# Chemistry of a nanobody interface on a tRNA adenosine deaminase

## A helical face rich in charge

The target is the tRNA-specific adenosine deaminase of *Candidatus Hamiltonella defensa*, an enzyme that converts adenosine to inosine in tRNA. The binder is a nanobody, and both chains are numbered sequentially from the first residue shown.

Target sequence: MNIKTLPAPDSELDHHYWMRHALSLAEQAQASGEVPIGAVVVVNNQSIGEGWNQSVMCHDPTAHAEIIALRQAGRHQKNYRLVNATLYVTLEPCMMCVGAIMHSRIRGLVYGAPDPKKGGVAFLTRMMNIQVKRIDIKTDVLSQTCSRMLVDFFQQRRREQKAQVLKK

Starting nanobody: EVQLLESGGGLVQPGGSLRLSCAASGRPVSSMILAWFRQAPGKERELVSEITARGYTHYADSVKGRFTISRDNSKNTLYLQMNSLKPEDTAVYYCNAFPKVRGEFVEYWGQGTLVTVSS

The predicted pose of the binder on its target:
């Protein structure tokens, strides 16, 4: 007998479960020609906000997965302070998104893959050795998948650009 | 609705190999995240390997290099090839699916298949 389950509000957080949710959103971004990044905001083991990268289609440099998910969560809670929430995102947030995360007063941040070039969490961690105690941060949840998806996306973009130049 | 049926478990000696199968119905295996979990006696269920709808894979550190997840879209079946098996791999192995149903992600589990690695 197959068992269909939904997370209960009172269950302990399952980081793999919620990162799979974020990954599925990232695959939607990829299918739409966007950078494959997905995010979900979770309170009491329930999704209260979802986002995937939409910067290209919305012509909006701030339309990152994290920002969209945080906006939805704020509307859902009718409160910009998300103190009991955890944000799951497939890639280390950039400095803009780390700023938004800090303003949201979110309790936890879980990300899949580090971003050595644009990652704001690594930078904030070095500076935050003074201020570190406000957000519970976890990384490397399904990082192999999260990283490969991004690498493949940017490699494909480079091939497409190169092919167009050669045809001229 | 998704239904999952595992097979291929059994008793094997250390160093041996097994191939687990999970026949899926209700939705194509190419349209959802699929995974293998395992639960050893007295332990919590843990992720072994996962494949996304677009084919990206993940492996637990304890099985990386020894196990290979794959799928056959024409048979709508998920596989786990397990090589170089160790006594620590003894567990009930569960097939798991994570489709989007009516706008929400929903988790489905198979009933499990027992793998015993013992000399």
């Amino acid at each position: 007998m197959n068992i269909k389950t939904l997370p209960a509000p009172d269950s302990e957080l399952d980081h793999h479960y919620w990162m799979r949710h974020a990954l599925s959103l990232a695959e939607q971004a990829q299918a739409s020609g966007e950078v494959p990044i997905g995010a979900v905001v979770v309170v009491n083991n329930q999704s209260i906000g979802e986002g995937w990268n939409q910067s290209v289609m919305c012509h909006d440099p701030t339309a990152h997965a994290e920002i969209i998910a945080l906006r939805q969560a704020g509307r859902h809670q009718k409160n910009y302070r998300l103190v009991n929430a955890t944000l799951y995102v497939t890639l280390e947030p950039c400095m803009m998104c780390v700023g938004a995360i800090m303003h949201s007063r979110i309790r936890g941040l879980v990300y899949g893959a580090p971003d050595p070039k644009k990652g704001g969490v690594a930078f904030l961690t070095r500076m935050m050795n003074i201020q570190v105690k406000r957000i519970d941060i976890k990384t490397d949840v399904l990082s192999q998948t999260c990283s490969r998806m991004l690498v493949d996306f940017f490699q494909q973009r480079r091939r497409e650009q190169k092919a167009q130049v050669l045809k001229k | 609705e998704v239904q999952l049926l595992e097979s291929g478990g059994g008793l094997v000696q250390p160093g041996g190999s097994l191939r687990l199968s999970c026949a899926a119905s209700g939705r194509p295996v190419s349209s959802m995240i699929l995974a293998w979990f395992r639960q050893a006696p007295g332990k919590e269920r843990e992720l072994v390997s996962e494949i996304t709808a677009r084919g990206y894979t993940h492996y637990a550190d304890s099985v990386k290099g020894r196990f290979t997840i794959s799928r056959d879209n024409s048979k709508n079946t998920l596989y786990l090839q397990m090589n170089s098996l160790k006594p620590e791999d003894t567990a009930v192995y569960y097939c798991n699916a994570f489709p989007k149903v009516r706008g929400e992600f929903v988790e489905y589990w198979g009933q499990g298949t027992l793998v015993t690695v013992s000399s």

The site poses a mixed chemical problem. Most of it is helical, and its exposed side chains are largely polar or charged: H16, Y17, R20, H21, S24, E27 and Q30 on one side, T145, R148, M149 and D152 on the other. A binder must bury greasy surface here while still answering the charges, above all that of the target's R20. The starting nanobody meets R20 with I33 from CDR1, E50 from CDR2, and N96, F98 and E107 from CDR3. Its CDR2 residue Y56 covers the second helical patch, and H58 lies against the target's L142 and Q144.

Structures and binding effects alike are computed, the latter from how a structure prediction model rates each interface; nothing here is measured, and whether any design binds is unknown.

## CDR2 and CDR3 across the helices

The first variant combines two CDR2 swaps, R54T and H58D. In the parent sequence, R54 packs against the target's E27 and Q30 and hydrogen-bonds to Q30, while H58 packs on L142 and Q144. Predicted affinity decreases. D58 gains hydrogen bonds to the target's Q144 and T145, but T54 keeps only hydrogen bonds to E27. The shorter, uncharged T54 probably gives up useful contact, though the pair cannot be separated.

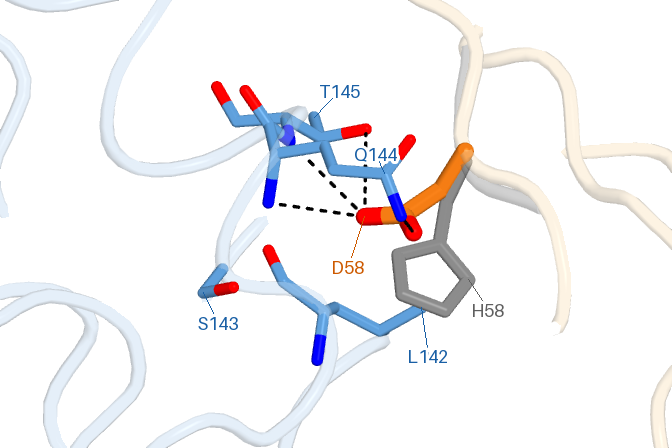
Close-up of H58D, with the old side chain in gray, the new one in orange and the target's L142, S143, Q144 and T145 in blue. Each close-up shows one of several predicted models, with close polar atoms joined by dashes; some don't hold up in repeat predictions, and the text doesn't count them.

The next variant is F98L, a single swap in CDR3. F98 packs on the target's Y17, R20 and H21. The change brings a large decrease in predicted affinity. L98 still reaches R20 and H21 but loses Y17, and a new salt bridge from the binder's K100 to the target's E50 does not compensate. The likely cause is the loss of an aromatic ring.

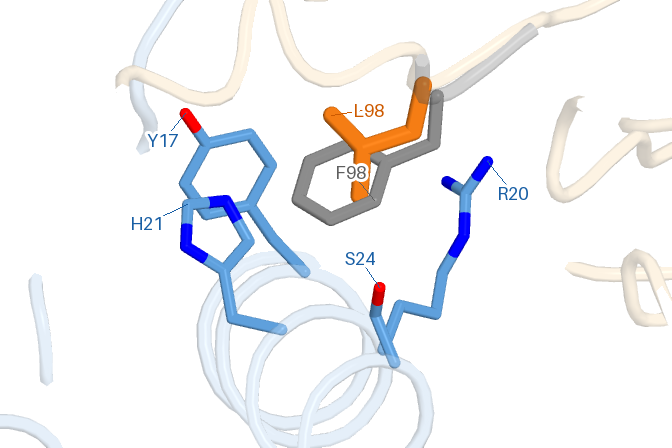
Close-up of F98L beside the target's Y17, R20, H21 and S24.

Y56E and E107Q come together next. Y56 hydrogen-bonds to the target's Q30 and D152 and packs on T145, R148, M149 and D152; E107 packs on Y17 and forms a salt bridge with R20. Predicted affinity decreases sharply, and the model finds no reliable placement for the complex, so there are no new contacts to read. The pair removes both an aromatic ring and a negative charge facing R20, and either loss could matter.

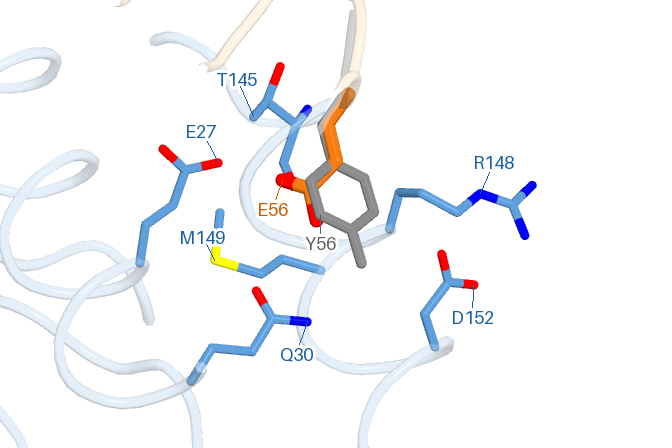
Close-up of Y56E, laid onto the earlier design's pose, with the target's E27, Q30, T145, R148, M149 and D152.

Another CDR2 pair follows: R54T with Y56N, touching the E27 and Q30 contacts of R54 and the broad Y56 patch just described. Again the predicted decrease is large, and the modelled pose is too uncertain to interpret. N56 is polar but small and has no ring to cover the second helix, which may explain part of the loss.

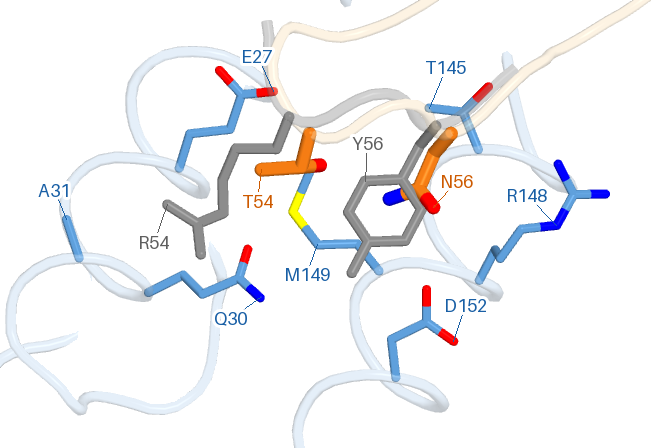
Close-up of R54T and Y56N near the target's E27, Q30, A31, T145, R148, M149 and D152.

## CDR1 and CDR3 around R20

Here the swaps are I33D in CDR1 and F105Y in CDR3. I33 packs on the target's R20, and F105 on H21 and S24. Predicted affinity falls by a wide margin. D33 has little contact with R20 despite its opposite charge, Y105 no longer packs on S24, and CDR2 loses hydrogen bonds to E27. Replacing a greasy residue with a charged one at position 33 is a plausible contributor, but the pair leaves this open.

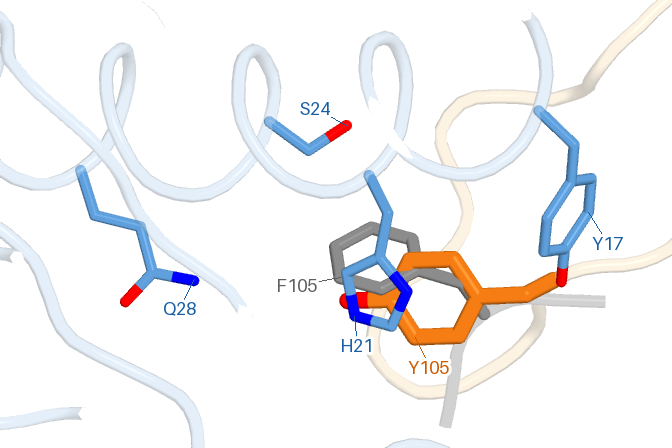
Close-up of F105Y with the target's Y17, H21, S24 and Q28.

I33T is then paired with F105W, altering the same contacts with R20, H21 and S24. The outcome is a plain decrease in predicted affinity. W105 keeps the packing and adds a hydrogen bond to the target's H21, whereas T33 makes only slight contact with R20 and S24. The smaller, more polar T33 may be the weak point, although no variant tests it alone.

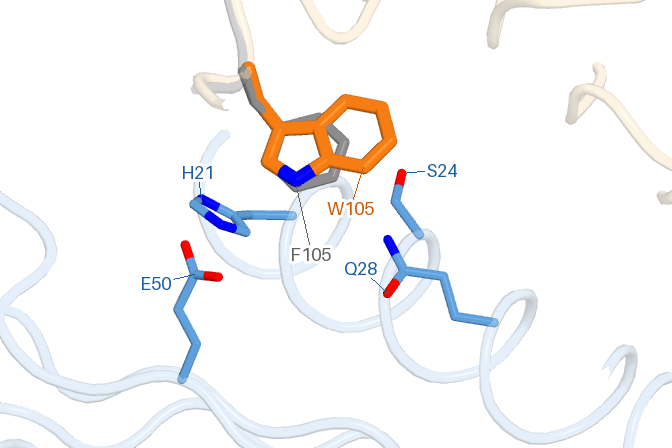
Close-up of F105W beside the target's H21, S24, Q28 and E50.

The following variant carries I33K and N96R. I33 packs on the target's R20, and N96 hydrogen-bonds to it. Predicted affinity drops steeply, without a trustworthy pose. Both swaps bring positive charge toward a residue that is already positive, so repulsion is a reasonable inference.

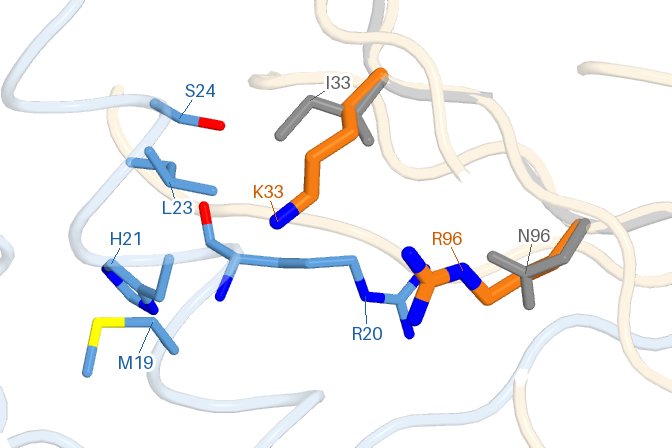
Close-up of I33K and N96R, laid onto the earlier design's pose, with the target's M19, R20, H21, L23 and S24.

## Position 58 and the loops behind the contacts

H58Q is a single CDR2 swap at the residue that packs on the target's L142 and Q144. Predicted affinity increases, and Q58 enters the parent sequence. The packing stays, and the new side chain hydrogen-bonds to the backbone of Q144 and T145. A neutral, polar amide probably suits this stretch because it can satisfy exposed backbone without adding charge.

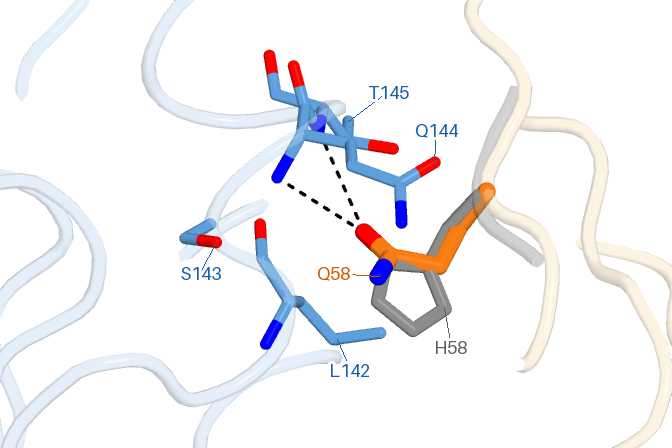
Close-up of H58Q with the target's L142, S143, Q144 and T145.

Next come L34I in CDR1 and P99L in CDR3. L34 has only marginal contact with the target's R20, and P99 has no lasting contact with the target. Predicted affinity increases again, so I34 and L99 are both carried forward. Neither new residue holds a stable contact with the target, so the contacts do not explain the gain, nor can it be assigned to one swap.

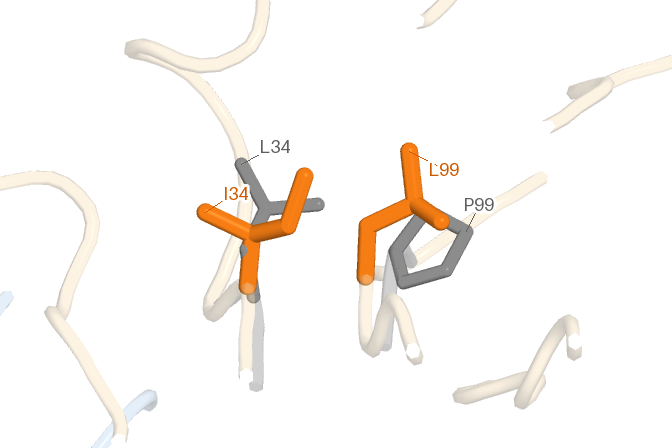
Close-up of L34I and P99L, with no target residue close enough to be drawn.

## CDR3 from K4 to the central helix

Y108F removes a single hydroxyl near the end of CDR3, where Y108 packs on the target's N2 and K4. Predicted affinity stays about the same, and Y108 is retained. F108 still packs on K4 but not N2. The hydroxyl appears to matter little, and the aromatic ring is common to both versions.

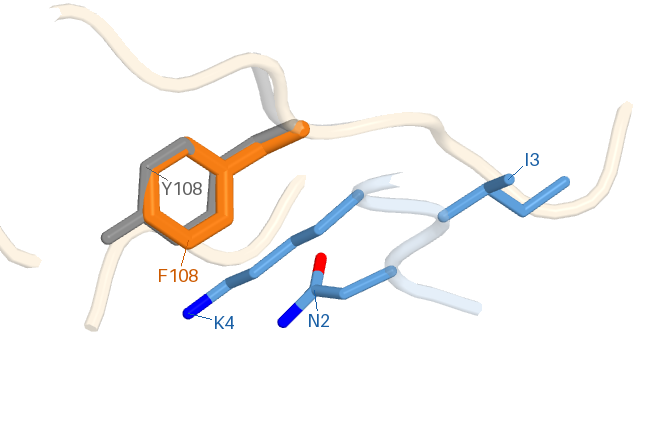
Close-up of Y108F beside the target's N2, I3 and K4.

F105H and E107Y change two CDR3 residues at once. F105 packs on the target's H21 and S24; E107 packs on Y17 and pairs with the charge of R20. Predicted affinity decreases. Y107 gains hydrogen bonds to H16 and Y17 and packs on R20, yet the salt bridge is gone, H105 loses S24, and CDR2 loosens at E27. Losing the negative charge opposite R20 is a likely cost, but its share is unknown.

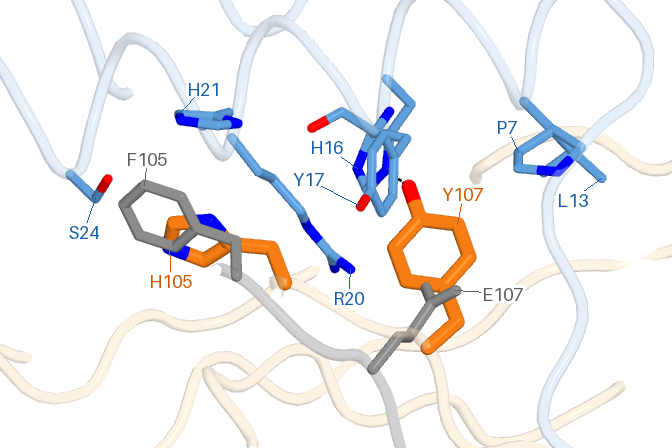
Close-up of F105H and E107Y among the target's P7, L13, H16, Y17, R20, H21 and S24.

## F98 and position 58

Q58D and F98L are now combined in the improved parent sequence. Q58 packs on the target's L142 and Q144 and hydrogen-bonds to the backbone of Q144 and T145; F98 packs on Y17, R20 and H21. The result is a large decrease in predicted affinity. D58 keeps L142 and T145 but loses Q144, while L98 loses Y17. The acid may fit less well than the amide, but this pair cannot show how much each swap costs.

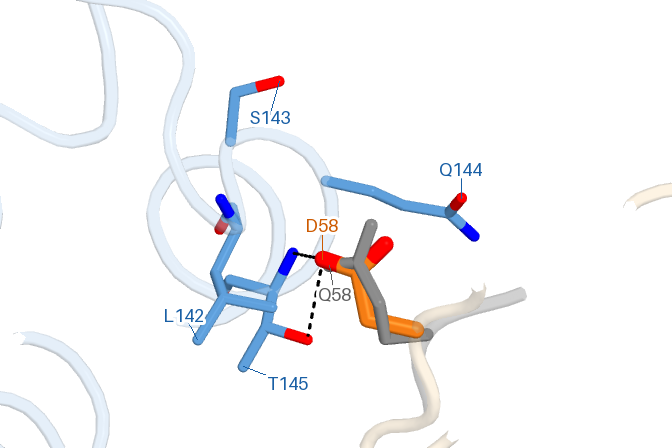
Close-up of Q58D with the target's L142, S143, Q144 and T145.

F98L then appears by itself in the same parent sequence, with Q58 intact and the same three target residues under F98. The predicted loss of affinity is large here too. L98 reaches R20 and H21 but not Y17, and the binder's E50 loses its hydrogen bond to the target's H16. A branched aliphatic side chain seems a poor substitute for the ring, even with position 58 unchanged.

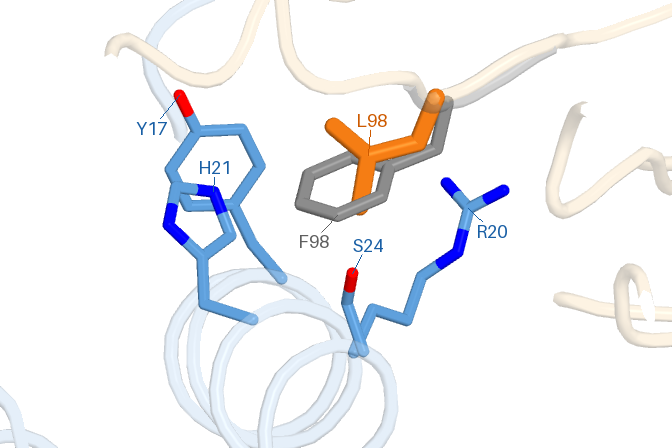
Close-up of F98L beside the target's Y17, R20, H21 and S24.

Q58I tests a greasy side chain where Q58 both packs and hydrogen-bonds. Predicted affinity decreases greatly. I58 packs on the target's L142 alone, and neighboring backbone hydrogen bonds from T57 and Y59 disappear. Isoleucine cannot replace the amide's hydrogen bonds, which probably accounts for much of the drop.

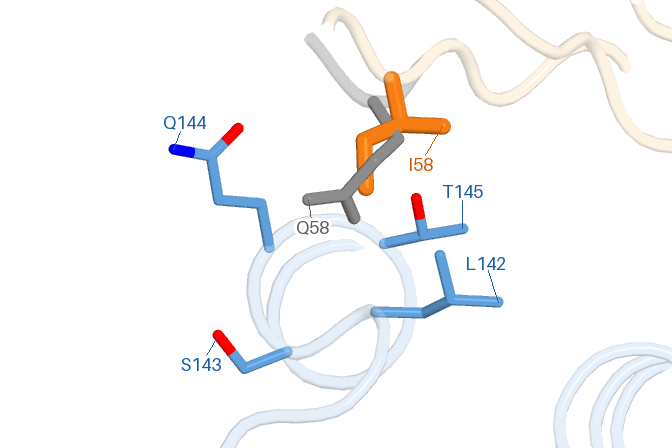
Close-up of Q58I with the target's L142, S143, Q144 and T145.

## The CDR2 tyrosines and the CDR3 tip

Y56S changes Y56 on its own, putting at stake the hydrogen bonds to the target's Q30 and D152 and the packing on T145, R148, M149 and D152. A severe decrease in predicted affinity follows. S56 makes only faint contact with T145, R148 and D152, and CDR2 also loses hydrogen bonds to E27 and T145. Serine is probably too small to fill the tyrosine's place.

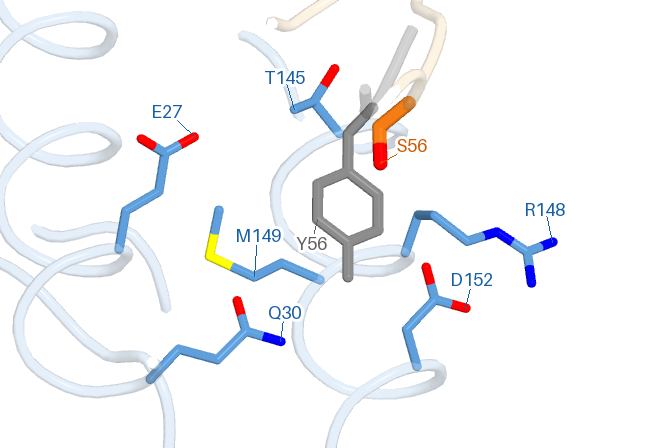
Close-up of Y56S with the target's E27, Q30, T145, R148, M149 and D152.

I33T and N96G return to the residues that pack on and hydrogen-bond to the target's R20. Predicted affinity decreases by a large amount. T33 has little contact with R20, G96 has none that lasts, and the binder's E50 and T52 lose hydrogen bonds to H16 and E27. Both swaps trim side chains facing R20, so weaker engagement there is the likely theme, with no way to divide the blame.

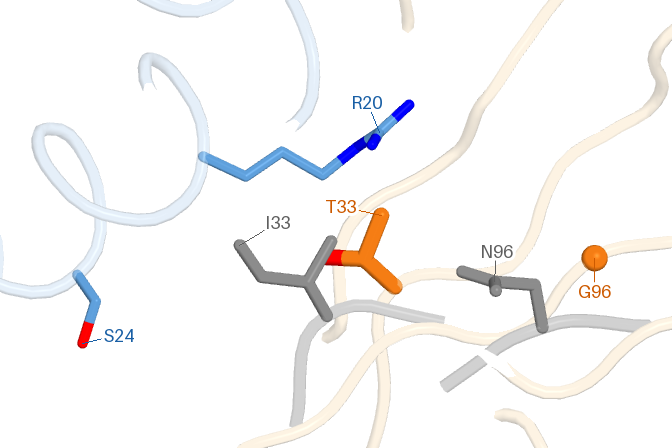
Close-up of I33T and N96G near the target's R20 and S24.

Y59T in CDR2 is joined by K100R in CDR3. Y59 hydrogen-bonds to the target's Q144 through its backbone, and K100 lies near Q28 and E50 with little firm contact. Predicted affinity increases, and both T59 and R100 join the parent sequence. T59 preserves the backbone hydrogen bond, while R100 forms a salt bridge with the target's E50. That charge pairing may help, but the contribution of Y59T is not isolated.

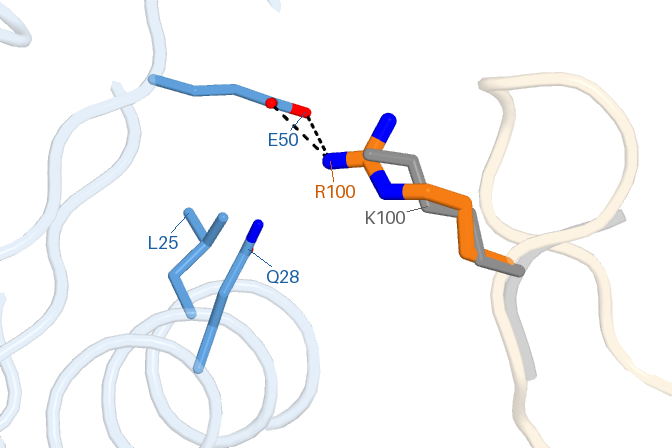
Close-up of K100R with the target's L25, Q28 and E50.

N96W and F98G alter neighboring CDR3 contacts: the hydrogen bond from N96 to the target's R20, and the packing of F98 on Y17, R20 and H21. Predicted affinity decreases markedly, leaving the parent sequence as it was. W96 packs on R20 without the hydrogen bond, G98 has no stable contact, and framework residues F37 and L47 lose packing on H16. Moving the ring to position 96 does not appear to replace the one lost at 98.

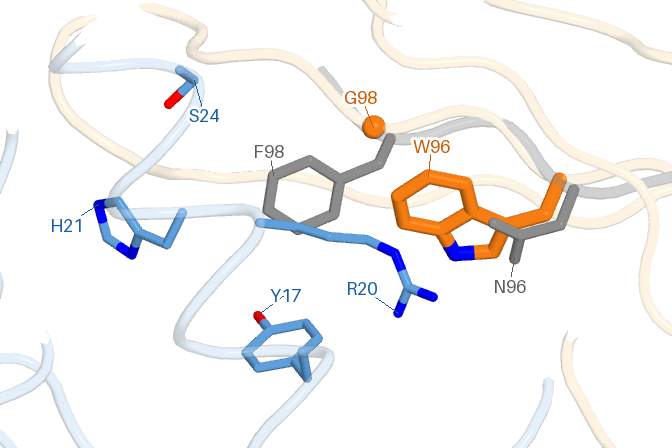
Close-up of N96W and F98G beside the target's Y17, R20, H21 and S24.

The overall best design is therefore the parent sequence carrying L34I, H58Q, Y59T, P99L and K100R, with a predicted affinity far above that of the starting nanobody.

Final nanobody: EVQLLESGGGLVQPGGSLRLSCAASGRPVSSMIIAWFRQAPGKERELVSEITARGYTQTADSVKGRFTISRDNSKNTLYLQMNSLKPEDTAVYYCNAFLRVRGEFVEYWGQGTLVTVSS

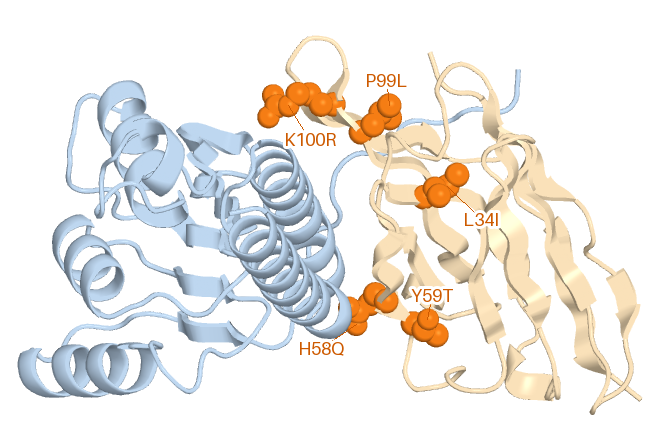
The whole final complex, with the target in pale blue, the binder in pale orange and the side chains that differ from the start as orange spheres.

## What this surface wants from a binder

The predictions favor aromatic side chains at two binder positions above all. F98 covers the target's Y17, R20 and H21, and leucine alone is costly there in two parent sequences. Y56 spans Q30, T145, R148, M149 and D152, and serine alone is costly. At position 58 they favor a neutral side chain that both packs and hydrogen-bonds: glutamine improves on histidine, isoleucine fails to replace it, and aspartate looks unpromising, though it is seen only alongside other swaps.

Around the target's R20, the computed results favor keeping I33, N96 and E107, which supply greasy packing, a hydrogen bond and a negative charge. Every swap at these positions comes with another, so their separate importance stays uncertain, but adding positive charge here looks unwise. The same doubt applies to R54 and F105, whose tested replacements all fall in weaker pairs.

Arginine at position 100 is a reasonable partner for the target's E50, yet a salt bridge there does not rescue a binder that has lost F98 or Q58. The modelled trend is to secure the aromatic packing and the backbone hydrogen bonds first, then add charge pairs at the edge.